Q: The target is a Fido domain-containing protein from the Terrabacteria group.

Target sequence: MPPMPIEQMIKDDLDKILNLNIDVIDVTIELLLYVMKKQLFLDGNKRTAVIIANHYLISHGGGIIVVPAELVSEYKKLLILYYEDRSDDIKLFLKNKCWINV

Starting minibinder: MDILELFKKAAQINSSIDFGDDVEGDKKFVKKFMKIIEKDDDLDDKQKKLNAFALKMDLKFFKAFGKDGDDDDDEDD

The predicted pose of the binder on its target:
């Protein structure tokens, strides 16, 4: 049985993100937002996004990303603007308020 | 573990959990991922501990994010 087209699309998209020539935290943010925006699962996109992003970041010695519960409302608002192509401010939010470089 | 394999394991875990309207599904998700992290021979002990810490914090994030059901299909609030 041939692979489904969506699996191949995911593989290609991930390869592009992982081969960006930028800092590991910035790759991590692109990876997180990719999973959020693609809505690849009926439920679980937010879970998959943060877990995969953290596995990647930790594996490269870049610390962790955690969205504090008290800032989730702000995260959701910034995410909507990102989906609407109106702002990339969520990237700065994640890097400046959610990244713990340990 | 490479990222595609991790993505596939996340998909398997998502399909295996009945996510209701409370946090019990999120706890199961985290518990299953903890086992994957513990078996990941590419991670050293510090990296496994950091993953475990991040997963515990993610439970609070999941609870705060996943309420109301307004986060999946709509581009506007």
């Amino acid at each position: 049985m041939p692979p489904m087209p969506i699996e191949q699309m995911i593989k290609d998209d991930l390869d592009k993100i992982l081969n960006l020539n930028i800092d590991v935290i910035d790759v991590t943010i692109e990876l997180l937002l990719y999973v959020m925006k693609k809505q690849l699962f009926l439920d679980g996109n937010k879970r998959t996004a943060v877990i995969i992003a953290n596995h990647y970041l930790i594996s490269h010695g870049g610390g962790i990303i955690v969205v504090p519960a008290e800032l989730v409302s702000e995260y959701k608002k910034l995410l909507i603007l990102y989906y609407e192509d109106r702002s990339d401010d969520i990237k700065l939010f994640l890097k400046n308020k959610c990244w713990i470089n340990v | 573990m490479d990222i595609l394999e991790l993505f596939k394991k996340a998909a398997q875990i998502n399909s295996s959990i009945d996510f209701g309207d409370d946090v019990e599904g999120d706890k199961k998700f985290v518990k299953k991922f903890m086992k994957i992290i513990e078996k990941d021979d590419d991670l050293d002990d510090k990296q496994k501990k950091l993953n475990a810490f991040a997963l515990k914090m993610d439970l609070k994030f999941f609870k705060a994010f996943g309420k109301d059901g307004d986060d999946d299909d709509d581009e506007d609030d």

A: None of these binders has been made or tested; all structures and binding effects are predictions.

Q: What do the binder substitutions L6M, D72S and D77E do?

A: Predicted binding is essentially unchanged, so the parent sequence stays. Methionine, like leucine, offers a nonpolar surface from helix 1 to target I52 and H55. Neither loop position holds a lasting contact.

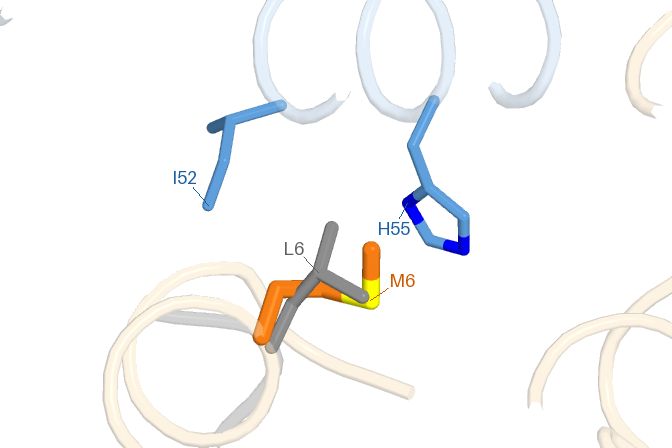
L6M beside target I52 and H55, with the old side chain gray, the new one orange and target residues blue. These views use one predicted model apiece and draw its polar contacts as dashes; the text follows the consensus of the predictions, so the two can differ.

Q: What about D26L, N51H and F61Y?

A: Predicted binding stays about level, and none is kept. Binder position 26, in helix 2, loses its salt bridge to target R47. In helix 3, the histidine adds contact with target H55, while tyrosine preserves phenylalanine's contacts with target V50, V67, V72 and Y75.

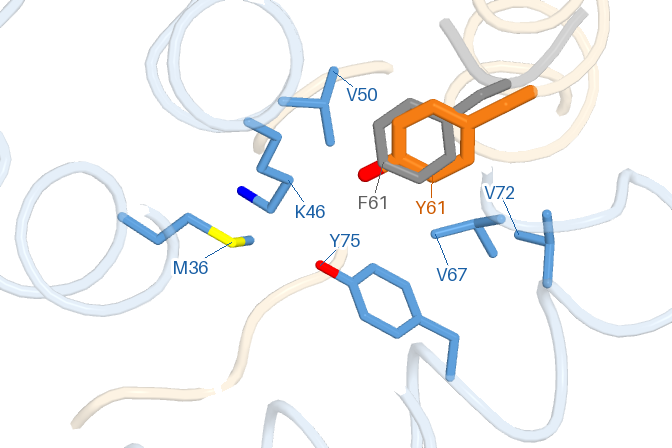
F61Y among target V50, V67, V72 and Y75.

Q: And F29Y, Q47K and D76Q?

A: Again predicted binding is effectively unchanged, and the parent sequence stands. Binder Y29, in helix 2, adds a hydrogen bond to target T48. Position 47, in helix 3, shifts its hydrogen bond from the backbone of target I58 to that of S59.

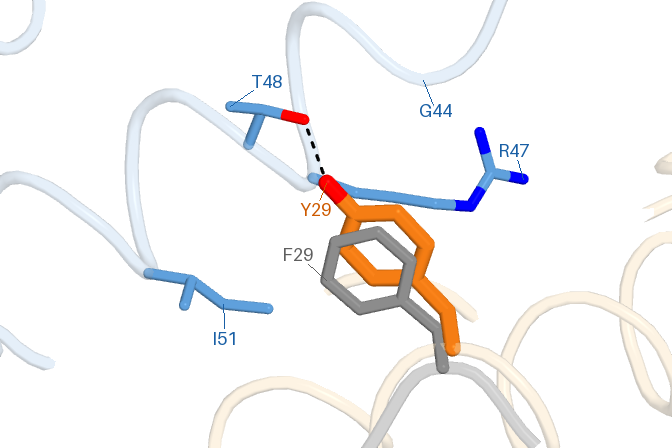
F29Y near target R47, T48 and I51.

Q: How does the variant with F7L, F61M and D70V fare?

A: Predicted binding is improved, making this the parent sequence. Binder L7 meets target L14 and V35, giving up several of phenylalanine's contacts, while binder I3 and L4 also reach L14. Binder M61 retains target V50, V67 and Y75, and binder V70 stays off the interface. Less bulk may let helix 1 settle differently, but no substitution can be credited alone.

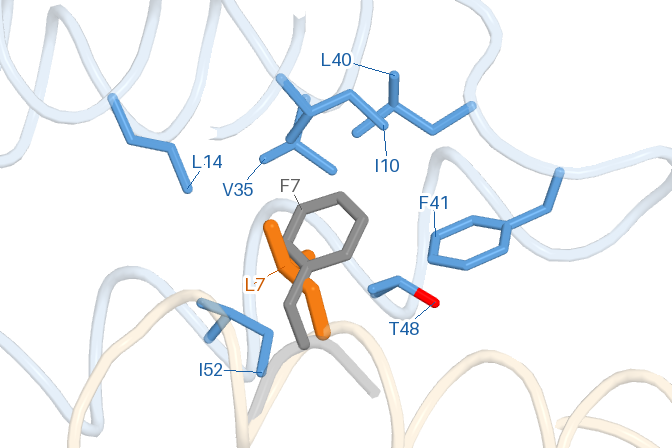
F7L with target L14, V35, L40 and F41.

Q: What happens with L6R, D26N, F29L and M61K?

A: Predicted binding is sharply reduced, and the variant is dropped. Binder R6 loses target I52, binder K61 loses target V50 and Y75, and the salt bridge to target R47 becomes a hydrogen bond. Placing charges against nonpolar surfaces is a likely cost.

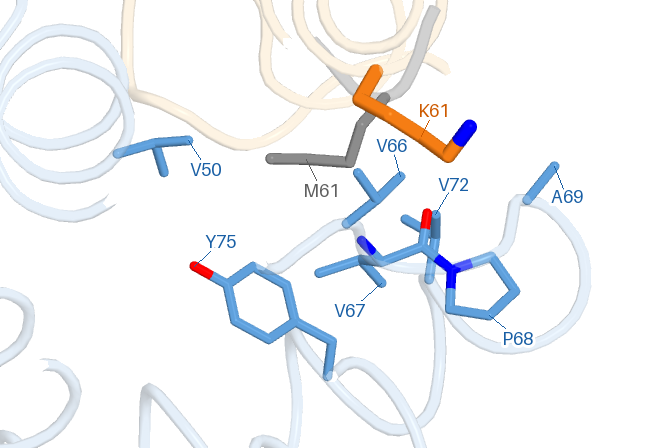
M61K beside target V50, V67 and Y75.

Q: What comes of Q47E, D76N and D77N?

A: They leave predicted binding about the same and are not retained. Binder E47 still rests against target I58 but lacks the amide that donates hydrogen bonds to the target backbone, suggesting those bonds matter little.

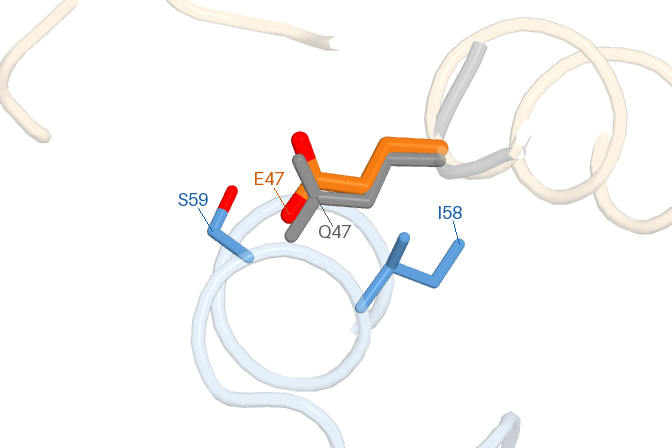
Q47E next to target I58 and S59.

Q: And M1G, L6Y, L50K and F62R?

A: These are predicted to diminish binding, so the parent sequence holds. In helix 3, binder R62 loses target V50 and I51 and brings a positive charge close to target R47, probably causing repulsion. Binder Y6 also loses target I52.

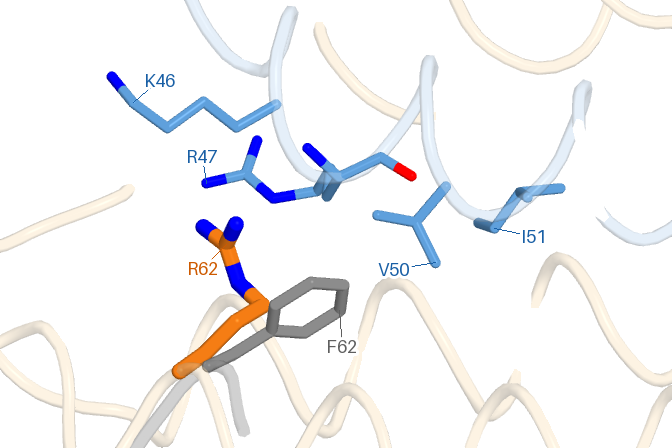
F62R near target R47, V50 and I51.

Q: How about L7F, I17Y, D58N and A64F?

A: Predicted binding is reduced, and all are discarded. The restored binder F7 touches more of the target, and binder N58 hydrogen-bonds to the backbone of target I65, but binder I3 and L4 lose target Y56 and L14, respectively. The ring may displace helix 1, though the other substitutions could be responsible.

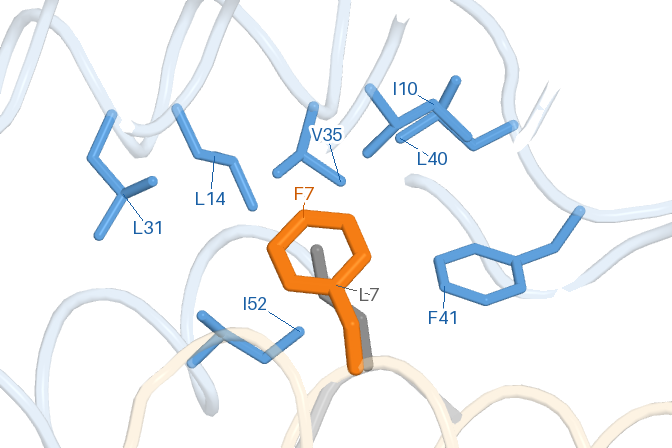
L7F among target L14, V35, L40, F41 and I52.

Q: What do A11K, D22N, D26E and F33Y do?

A: Together they are predicted to boost binding, and all enter the parent sequence. In helix 2, binder Y33 keeps its ring against target I51, I52 and H55 and adds a hydrogen bond to that histidine. D22N removes a negative loop charge near target D43. Binder E26 preserves the salt bridge to target R47, and binder K11 still meets target F41. The new bond and reduced repulsion are plausible causes, though neither is isolated.

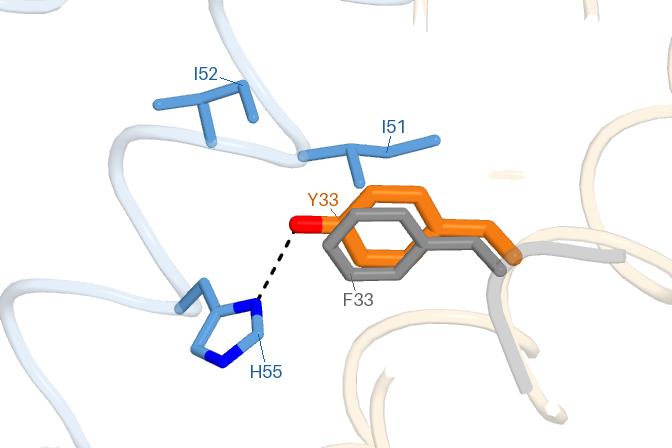
F33Y beside target I51, I52 and H55.

Q: What about F19N, I36V, Q47Y and G69E?

A: The variant has reduced predicted binding and is set aside. Binder Y47 gains a hydrogen bond to target H55, but loop position 19 lets go of target R47, and binder I3 loses target L18, L31 and Y56. The lost packing may outweigh the gain.

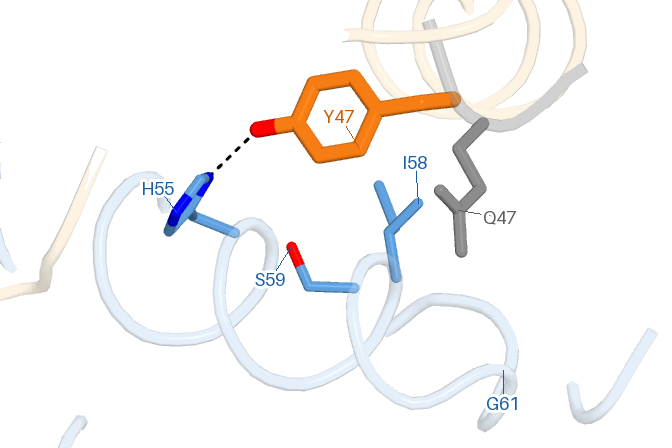
Q47Y with target H55, I58 and S59.

Q: And F29Y, L50K, L55V and D68A?

A: They are predicted to diminish binding greatly, so none carries forward. Binder K50 loses target I64 and V102, binder Y33 loses target I52, and hydrogen bonds to target H55 and S73 disappear. Since F29Y is tolerated earlier and both L50K variants fare poorly, lysine in this nonpolar patch is one suspect.

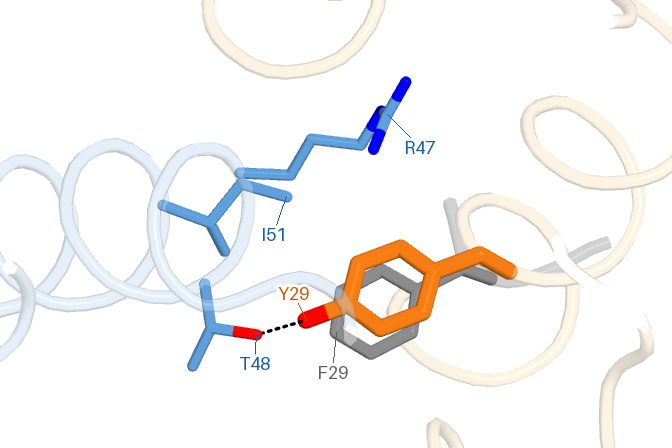
F29Y alongside target R47, T48 and I51.

Q: How do L7I, A10L and Q47E fare?

A: Predicted binding is reduced, leaving the parent sequence in place. Binder L10 gains target F41, T48 and I52, but position 7 leaves target V35, and binder N14 and E26 lose their bonds to target R47. Q47E appears harmless earlier, which points toward the helix 1 substitutions.

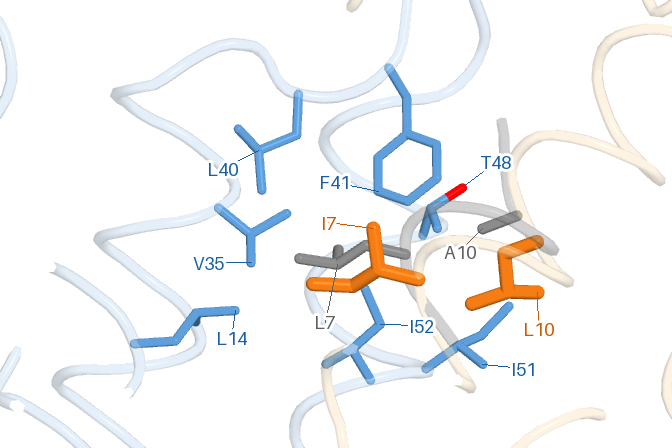
L7I and A10L near target V35, F41, T48 and I52.

Q: What follows from L6F, F29A and L55V?

A: This set is predicted to diminish binding and is not kept. Binder A29 no longer reaches target R47 or I51, and binder V55 only grazes the latter. Binder F6 picks up target I51, apparently without making up for the shortened side chains.

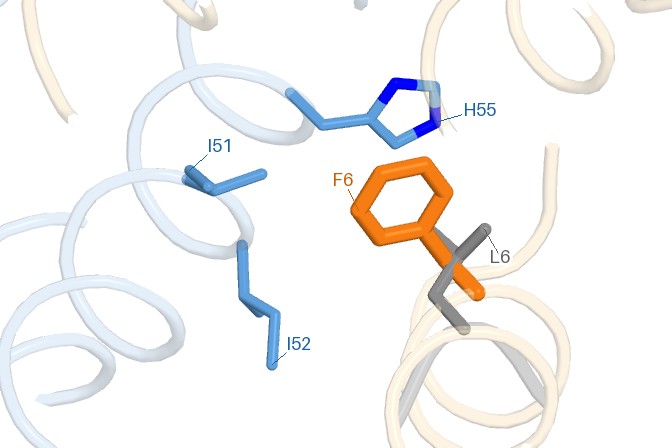
L6F beside target I51, I52 and H55.

Q: What about L7I, Q47E, F62W and E75F?

A: Predicted binding is reduced, so the parent sequence remains. Isoleucine at binder position 7 again misses target V35, and binder W62 trades target I51 for K46. Binder F75 adds contacts from the tail, including target L79 and I80, but these seemingly cannot compensate.

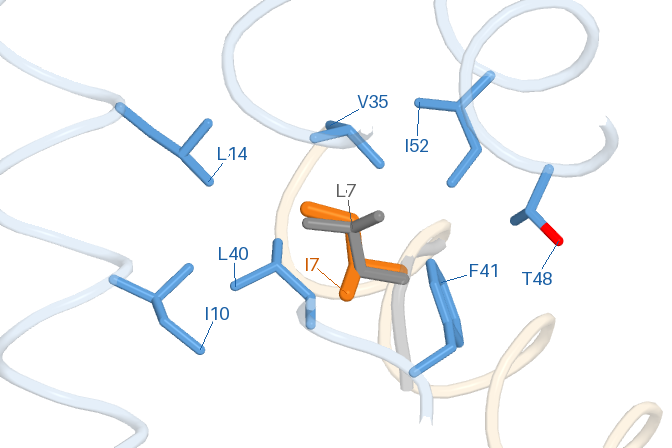
L7I among target L14, V35, L40 and I52.

Q: And F19Y, M61Y and A64L?

A: The combination is predicted to diminish binding and is dropped. Binder Y61 hydrogen-bonds to the backbone of target V67 but leaves target V50 and Y75, while binder L64 loses target A69 and V72. Tyrosine fits position 61 in an earlier variant, so the trouble may depend on its neighbors.

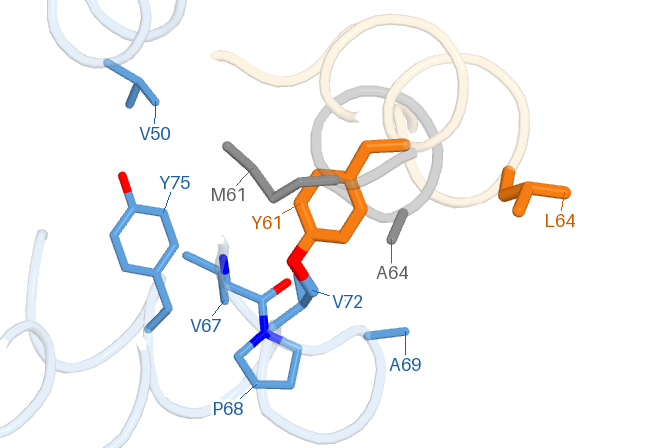
M61Y and A64L with target V50, V67, A69, V72 and Y75.

Q: What do K8R, D18E, I36V and D68L do?

A: Predicted binding is practically unchanged, and they are not adopted. Binder R8 maintains the salt bridge to target E7. Binder L68 exchanges a hydrogen bond to target S73 for packing against V72 and S73, plus a backbone hydrogen bond to target K76.

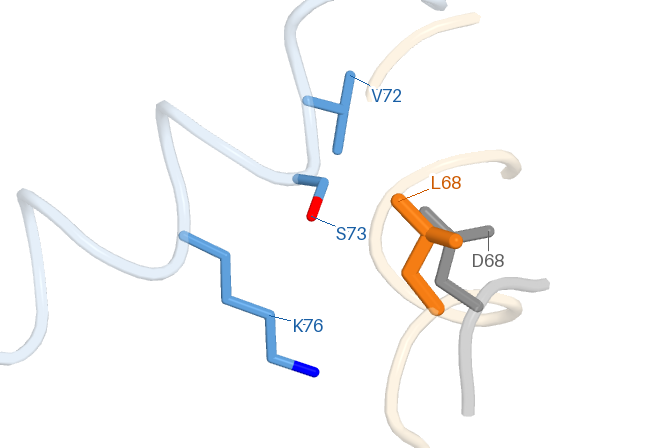
D68L near target V72, S73 and K76.

Q: Which design comes out best overall?

A: The parent sequence carrying F7L, A11K, D22N, D26E, F33Y, F61M and D70V. Its predicted binding is improved over the start, and its interface is modelled with confidence.

Final sequence: MDILELLKKAKQINSSIDFGDNVEGEKKFVKKYMKIIEKDDDLDDKQKKLNAFALKMDLKMFKAFGKDGVDDDDEDD

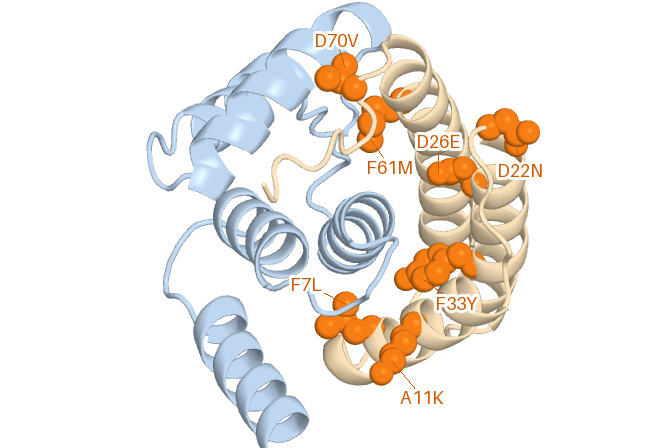
The final complex, with the target pale blue, the binder pale orange and side chains that differ from the start as orange spheres.

Q: What does this target want from a binder?

A: The predictions favor nonpolar side chains of fitting size along all three helices. In helix 1, binder I3, L4, L6 and L7 cover the patch around target L14, V35 and I52. Rings at binder positions 29, 33 and 62, with leucine at 55, surround target I51. Binder L50 meets target I58 and I64, while binder M61, a small A64 and F65 cover the surface around target V67, V72 and Y75.

Among polar features, the favored design has a hydrogen bond from binder Y33 to target H55, a neutral residue near target D43, and salt bridges to target E7 and R47, although the R47 bridge appears dispensable in one variant.

The predictions argue against positive charges at binder positions 6, 50, 61 and 62, isoleucine at 7, and smaller side chains at 19, 29 and 55. Because the substitutions come in groups, these remain inferences, but preserving the central nonpolar contacts generally looks more useful than adding new ones at their expense.